The target is a type II toxin-antitoxin system HicA family toxin from an unclassified Mesorhizobium.

Target sequence: MKAAHRQTLDKIFANPVSASIKWRDVETLLVALGARVSEGRGSRVRFTLNGITLRVHRPHPSPDTKAYVVREIRTFLIDSGVEL

Starting antibody Fv, with heavy (HC) and light (LC) chains each numbered sequentially: VH: QVQLTESGPGLVAPSQSLSITCTVSGFSRTSNVVHWVRQPPGKGLEWLVVIIGDYAIPYNSALKSRLSISKDNSKSQVFLKMNSLQTDDTAMYYCARRGKHLYWGQGTTLTVSS VL: DIELTQSPATLSVTPGDSVSLSCRASQSLGRRLHWYQQKSHESPRLLIKYVNQLMSGIPSRFSGSGSGTDFTLSINSVETEDFGMYFCQQTFSIPITFGGGTKLEIK

Backbone model:
């Protein structure tokens, strides 16, 4: 795993929840892990990895990922799987 | 079908180190996400660590410095390594892998005793 | 760490009874609360994810409800295969934690 992705994971799983995680770094990580990206209405974006879907809004105007989104990303990463 | 098998040393002396192996078998796609859980005799469940690929998310801060993870992709194996074992580390150890369901192994017993 | 308190510790019931198992969290979880069943000498099995989403293959007599800090697992008309331990689990915060469990036993 690339060092940049490890740094992003360190921030995602930091306690307390980091306020300084750039959304671009999250998106790059999820794609590197094999997630498919699809666009929704407005700022909505969907990630699908191993049959699990994450639905979030891209942050605006700040490039920083909000805490509740970080928690959703944590759950998505932990729950991602493969079908039989 | 996916099956998970834990294997380990069974009995270990205090202060020693061990490695518990999680082996996946069966014709299936496997998740890069592995969970390690333990259950002391007659007690509840304790989540130890979640592994995303080769990245470990420790669940218990007291255990953070004592745990390490490695894997052998050619054998479909993940290893939970623990050091500085104490008698209260005695438990059933499970690995679980995420797919459409959370698939658990049968568990392997670790006894830490003089 | 988020503490999950399950009550009662033990429920003694006759098959056919309906029961409710409580899980209370030390802080709000949103909907990131899940339920597991563990029968004697078996590995745990995920029953319900995200409060009320039944896993495939789980009988419809199982249901979940609640939000925030208070959650309930309900079993309508308990069957003999339902006896065992039930654990709630939260995935809202790291570390992931389990409740202490409720033992469902035959009266």
């Amino acid at each position: 795993m690339k060092a940049a992705h490890r740094q992003t994971l360190d921030k995602i799983f930091a306690n307390p929840v980091s306020a300084s995680i750039k959304w671009r770094d999250v998106e790059t990580l999820l794609v590197a892990l094999g997630a498919r990206v699809s666009e929704g209405r407005g700022s909505r974006v969907r990630f699908t990895l191993n049959g699990i879907t994450l639905r979030v809004h891209r942050p605006h105007p700040s490039p920083d990922t909000k805490a509740y989104v970080v928690r959703e990303i944590r759950t998505f990463l932990i729950d991602s799987g493969v079908e039989l | 079908q996916v099956q998970l098998t834990e294997s380990g040393p069974g009995l270990v002396a205090p202060s020693q180190s061990l490695s518990i192996t999680c082996t996946v078998s069966g014709f299936s796609r496997t998740s890069n996400v592995v969970h390690w859980v333990r259950q002391p005799p007659g007690k509840g469940l304790e989540w130890l660590v979640v592994i995303i690929g080769d990245y470990a998310i420790p669940y218990n801060s007291a255990l953070k410095s004592r745990l390490s993870i490695s894997k052998d992709n050619s054998k479909s194996q993940v290893f939970l390594k623990m050091n500085s074992l104490q008698t209260d580390d005695t438990a059933m150890y499970y690995c679980a892998r995420r797919g459409k369901h959370l698939y658990w192994g049968q568990g392997t017993t670790l006894t830490v005793s003089s | 760490d988020i503490e999950l308190t399950q009550s009662p510790a033990t429920l003694s019931v006759t098959p056919g009874d309906s029961v409710s198992l409580s899980c209370r969290a030390s802080q709000s979880l949103g909907r990131r609360l899940h339920w597991y069943q563990q029968k004697s000498h078996e590995s745990p099995r995920l029953l319900i994810k995200y409060v009320n989403q039944l896993m495939s293959g789980i009988p419809s007599r199982f249901s979940g409800s609640g939000s925030g800090t208070d959650f309930t697992l309900s079993i309508n008309s308990v069957e003999t295969e339902d006896f065992g331990m039930y654990f709630c689990q939260q995935t809202f915060s790291i570390p992931i934690t389990f409740g202490g469990g409720t033992k469902l036993e035959i009266k």

All structures here are computer models, and every binding effect is predicted from them rather than measured.

What does HC S31->T/HC A56->P/LC G30->D do to the starting design? HC S31 grazes target S80, G81 and V82, while the other two have no steady contact.

Prediction: The variant ranks about level, so the start remains the running best. In a different pose, HC P56 rests against target R6, and neither HC T31 nor LC D30 engages.

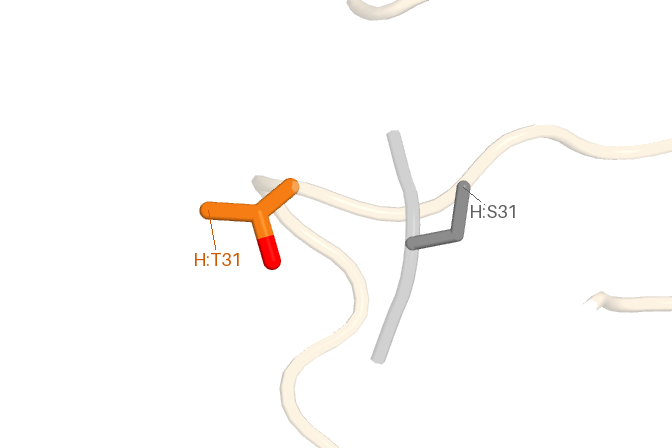
HC S31->T, with no target residue near enough to draw; close-ups show old side chains gray, new ones orange and target residues blue. Throughout, dashed lines are the polar contacts of just the one model drawn; the text counts only contacts that most of the models share.

How does HC S28->K/HC S31->A/HC Y55->D fare? HC S28 is free of the target and HC S31 only skims it. HC Y55 lies against target M1, L9 and D10, hydrogen-bonding to D10.

Prediction: Binding is predicted to be far weaker, and no reliable pose emerges. Placing an aspartate beside target D10 may turn a hydrogen bond into charge repulsion.

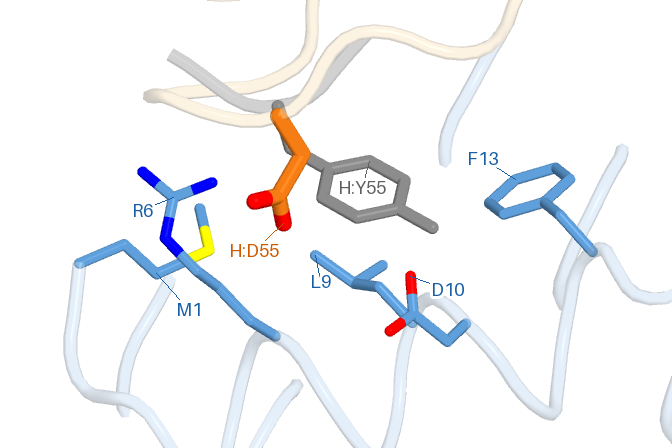
HC Y55->D with target M1, R6, L9, D10 and F13.

What about LC Y50->R/LC F92->P/LC I94->Y? LC Y50 touches target T75 and hydrogen-bonds to D79, LC F92 meets target R71, and LC I94 contacts target F13 and R74.

Prediction: This variant ranks lower, with an uncertain pose. Three contact residues change together, so none can be singled out.

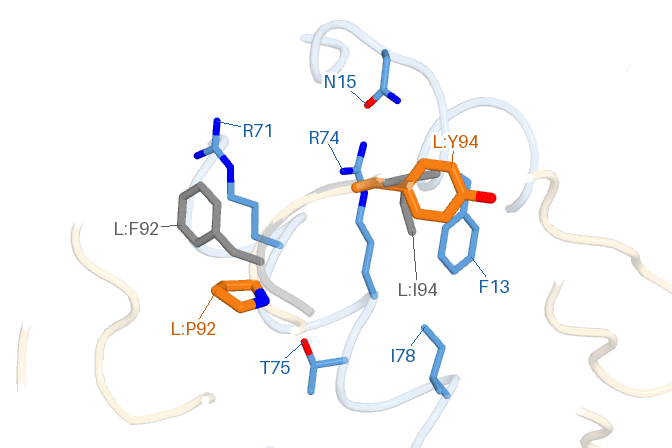
LC I94->Y/LC F92->P with target F13, R71, R74, T75 and I78.

What follows from HC R29->L/HC S31->G/LC R32->I? HC R29 has no steady partner, HC S31 makes glancing contact, and LC R32 touches target E72 and hydrogen-bonds to T75.

Prediction: The predicted effect is negative. The pose shifts, with the HC G31 backbone bonding to target N50 and LC I32 meeting target R71. Losing the arginine's polar contact may outweigh these gains.

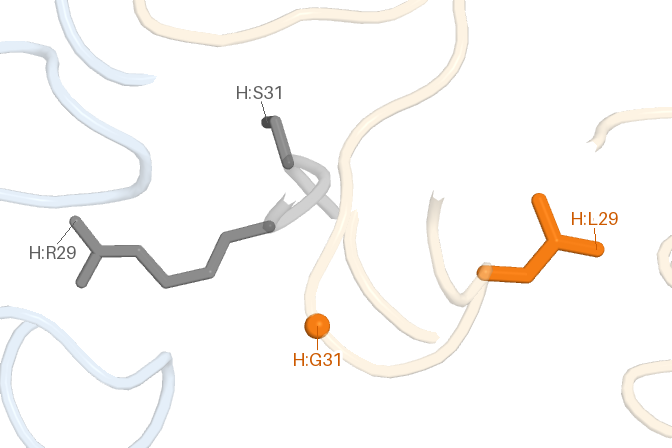
HC S31->G/HC R29->L, with no target residue close enough to show.

Does LC I94->V alone matter? This CDR-L3 isoleucine sits against target F13 and R74.

Prediction: It does, and the variant is inferior by the score. LC V94 merely brushes target I78. One carbon shorter, valine probably cannot reach the old partners.

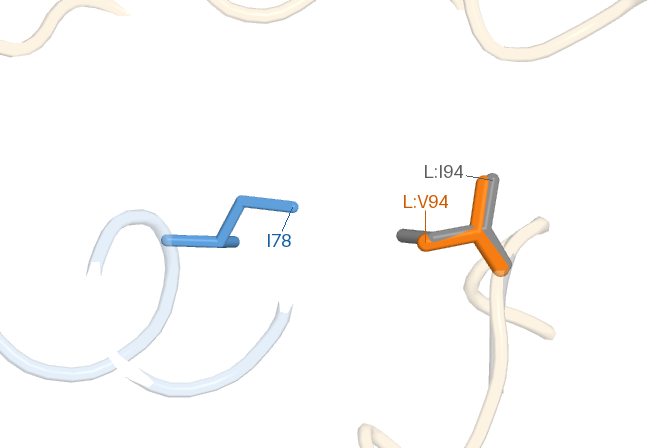
LC I94->V with target I78.

What happens with HC P58->E? This CDR-H2 proline has no steady target contact.

Prediction: The variant ranks higher and becomes the running best. HC E58 forms a salt bridge with target R74, on a helix, and this charge pairing likely drives the gain. The pose shifts too: LC R32 reaches target F76, while HC D54 loses its salt bridge to target R6.

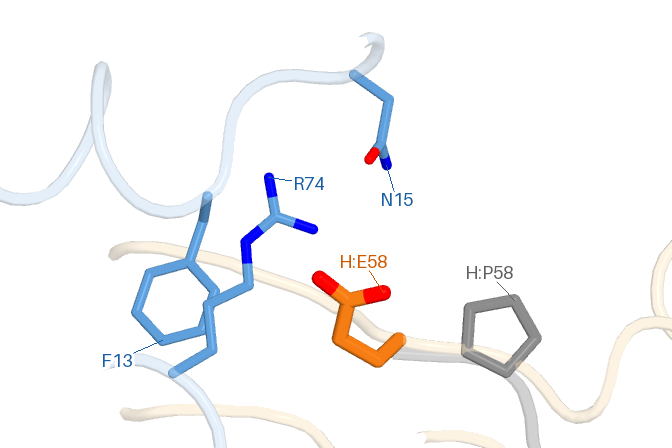
HC P58->E with target F13, N15 and R74.

With HC E58 in place, what does HC S31->N/HC I52->V/HC D54->G do? HC S31 now grazes target E83 and L84, HC I52 contacts target F13 and I78, and HC D54 is unpaired.

Prediction: Predicted binding is much stronger, and all three substitutions enter the running best. HC N31 nestles against the target's last residue, L84, and hydrogen-bonds to its backbone. HC V52 keeps both hydrophobic partners, HC G54 touches nothing, and HC Y55 gains a hydrogen bond to target D10. The asparagine's extra reach plausibly helps, though its share is not isolated.

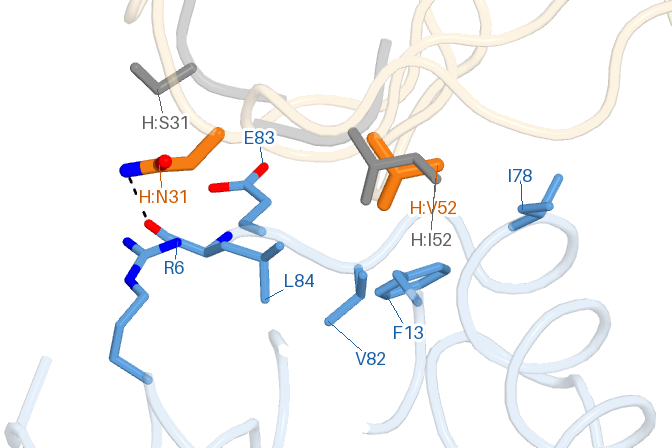
HC I52->V/HC S31->N with target F13, I78, E83 and L84.

What is the effect of LC R31->D? This CDR-L1 arginine makes no lasting contact with the target.

Prediction: The predicted effect is strongly negative. LC D31 only skims target R55, and HC Y55 loses its hold on target D10 and F13. The local contacts do not explain so large a drop.

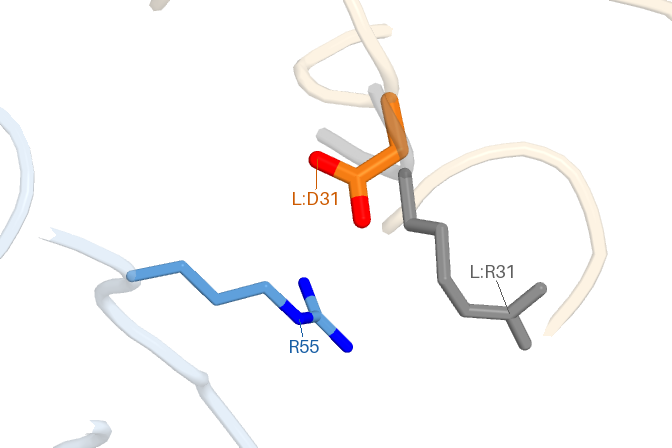
LC R31->D with target R55.

Where does HC N31->F/HC R98->H/LC Y50->Q rank? HC N31 holds target L84. HC R98 touches target G81 and binds D79 by a salt bridge and a backbone hydrogen bond. LC Y50 lies along target I52 and T53, bonding to the T53 backbone.

Prediction: It roughly ties, leaving the running best unchanged. HC F31 still contacts target L84, HC H98 keeps the bond to the target D79 backbone, and LC Q50 bonds to target T53. Retaining these partners may explain why the swaps are tolerated.

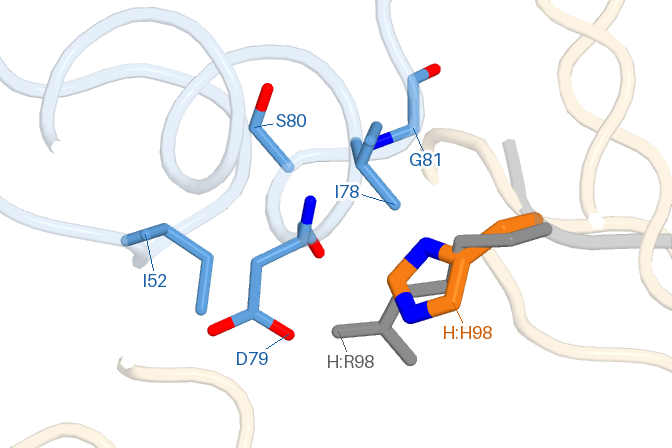
HC R98->H with target I52, D79, S80 and G81.

How does HC N31->T/HC G99->A compare? HC N31 is bonded to target L84, and HC G99 in CDR-H3 lightly touches target N50, S80 and G81.

Prediction: It ranks far lower. HC T31 has no steady contact, HC A99 adds only a faint touch of target E83, and HC Y55 loses its bond to target D10. Releasing target L84 is a likely cost, although the added methyl of alanine could also contribute.

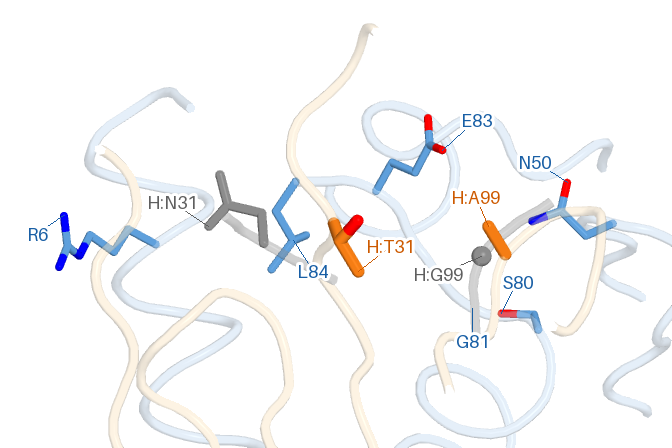
HC G99->A/HC N31->T with target N50, S80, G81, E83 and L84.

What comes of HC K100->L/LC F92->W? HC K100 brushes target N50 and G81, and LC F92 now just grazes target T75.

Prediction: The variant is far inferior by the score and has no dependable pose. Such slight original contacts leave the cause unclear.

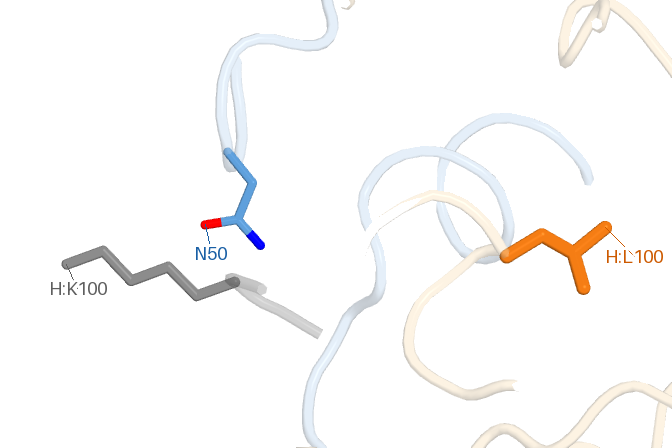
HC K100->L with target N50.

And HC Y55->S/LC S93->D? HC Y55 covers target L9, D10 and F13 and hydrogen-bonds to D10, while LC S93 skims target T75.

Prediction: Predicted binding is stronger, making this the running best. HC S55 keeps the bond to target D10, and LC D93 still only skims target T75. HC V52 and HC A56 now reach target L9, with HC A56 also on target F13. Removing the ring may let CDR-H2 settle closer to this hydrophobic patch, though the two substitutions are not separated.

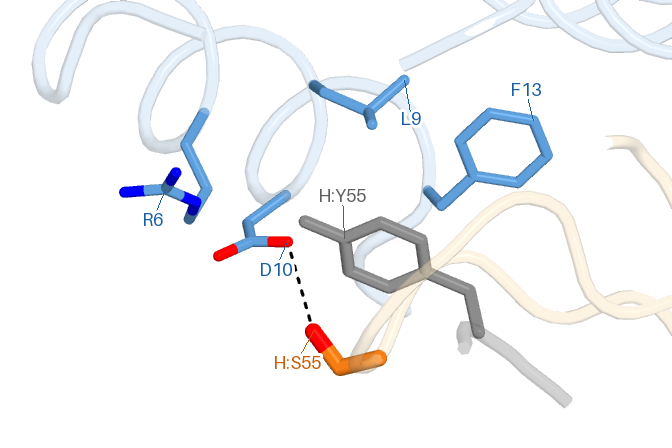
HC Y55->S with target R6, L9, D10 and F13.

What does LC R31->D do in this background? The arginine again has no steady partner.

Prediction: The variant ranks lower. LC D31 makes a salt bridge with target R55, but LC R32 leaves target I52 and LC Y50 loses its bond to the target T53 backbone. The new ion pair seems not to repay these losses along the target's strand.

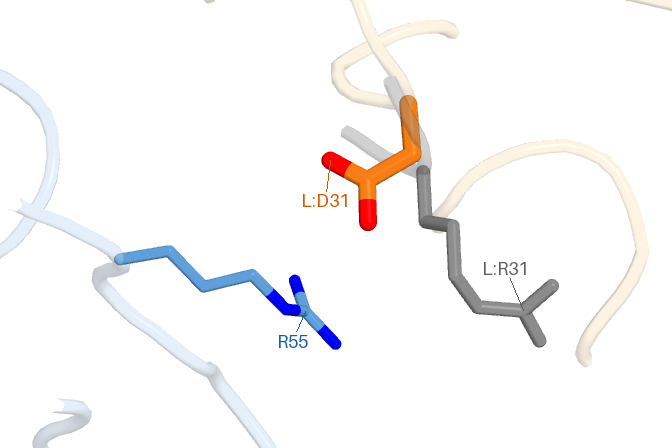
LC R31->D beside target R55.

What if the substitutions are HC N31->T/HC S55->Y/LC R31->D? HC N31 holds target L84, HC S55 bonds to target D10, and LC R31 is unengaged.

Prediction: Predicted binding is much weaker. HC T31 lets go of the target, and HC Y55 meets target M1, R6, L9 and L84 without bonding to D10. LC D31 pairs with target R55, but HC E58 loses its bridge to target R74. Giving up several polar anchors together probably explains the fall.

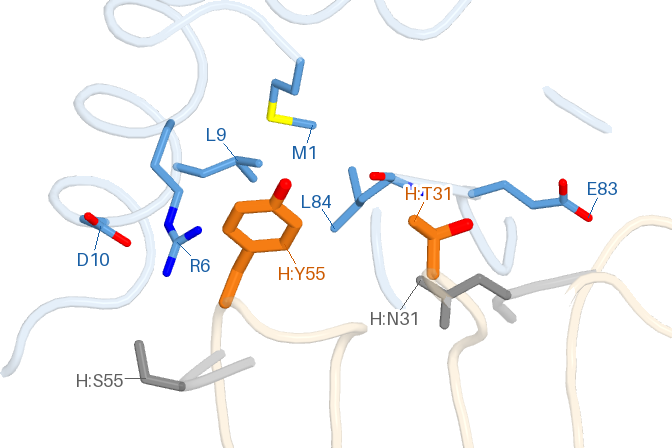
HC S55->Y/HC N31->T with target M1, R6, L9, D10, E83 and L84.

How does HC S55->Y/HC A56->P turn out? HC S55 bonds to target D10, and HC A56 rests on target L9 and F13.

Prediction: The predicted effect is strongly negative. HC Y55 retains the D10 bond, but HC P56 has no steady contact and HC V52 leaves target L9. Proline was tolerated in the first variant, when HC A56 touched nothing, so the likely cost here is disturbing an established hydrophobic fit.

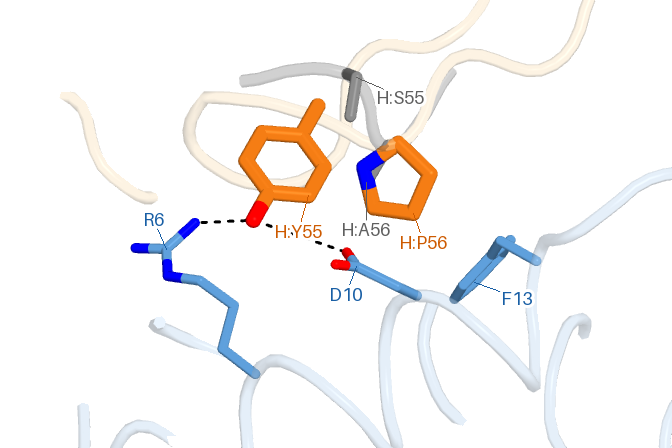
HC S55->Y/HC A56->P with target R6, D10 and F13.

What about HC S55->Y/HC A56->P/LC G30->D? The two HC residues contact target D10, L9 and F13 as before, while LC G30 has no partner.

Prediction: This too ranks far below the running best. LC D30 forms a salt bridge with target R55 and HC Y55 contacts target D10 and F13, yet HC V52 and HC P56 both miss target L9. The extra charge pair apparently cannot replace that packing.

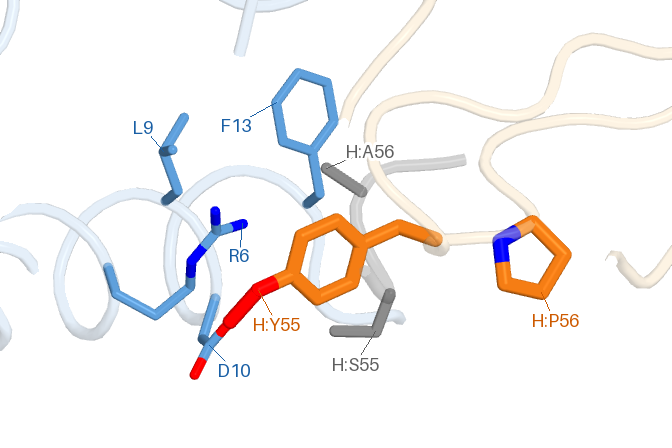
HC S55->Y/HC A56->P with target R6, L9, D10 and F13.

What results from HC N31->T/HC A56->P/HC K100->L? HC N31 holds target L84, HC A56 contacts target L9 and F13, and HC K100 grazes target N50 and G81.

Prediction: The variant is far inferior by the score, and its pose is unresolved. Disturbing both the L84 anchor and the hydrophobic patch may be responsible, but the lysine substitution could matter too.

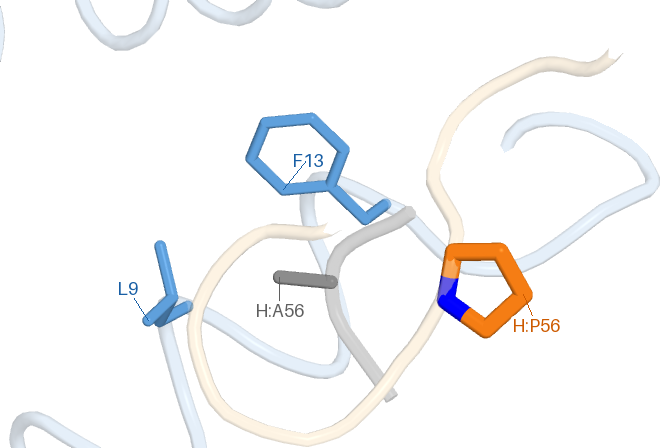
HC A56->P with target L9 and F13.

The overall best carries HC S31->N/HC I52->V/HC D54->G/HC Y55->S/HC P58->E/LC S93->D. It ranks far above the start and has a confidently modelled interface.

Final sequence: VH: QVQLTESGPGLVAPSQSLSITCTVSGFSRTNNVVHWVRQPPGKGLEWLVVIVGGSAIEYNSALKSRLSISKDNSKSQVFLKMNSLQTDDTAMYYCARRGKHLYWGQGTTLTVSS VL: DIELTQSPATLSVTPGDSVSLSCRASQSLGRRLHWYQQKSHESPRLLIKYVNQLMSGIPSRFSGSGSGTDFTLSINSVETEDFGMYFCQQTFDIPITFGGGTKLEIK

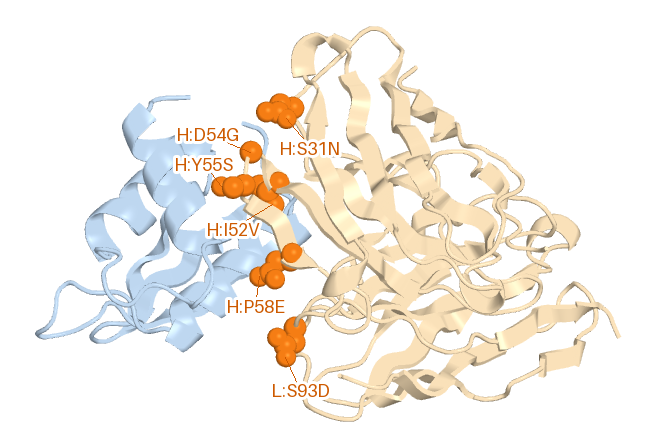
The final complex, with the target pale blue, the binder pale orange and side chains that differ from the start as orange spheres.

Against this target, the predictions favor a compact CDR-H2, with small hydrophobic residues at HC 52 and HC 56 on target L9 and F13, and a neutral hydrogen-bond donor at HC 55 for target D10. They favor glutamate at HC 58 opposite target R74, the one gain traced to a single substitution, and a residue at HC 31 that reaches target L84, as asparagine does.

In the final model, HC V50 contacts target I78, and polar groups surround target D79: HC R98 bonds to its backbone, LC R32 forms a salt bridge, and LC H34 and LC T91 add hydrogen bonds. LC R32 and LC Y50 also line the target strand at I52 and T53.

The predictions disfavor aspartate at LC 31, even when it pairs with target R55, and valine at LC 94 in the starting design. On evidence from combined substitutions only, they also argue against aspartate at HC 55, leucine at HC 100, threonine replacing HC N31, and proline at HC 56 once that position rests on the target.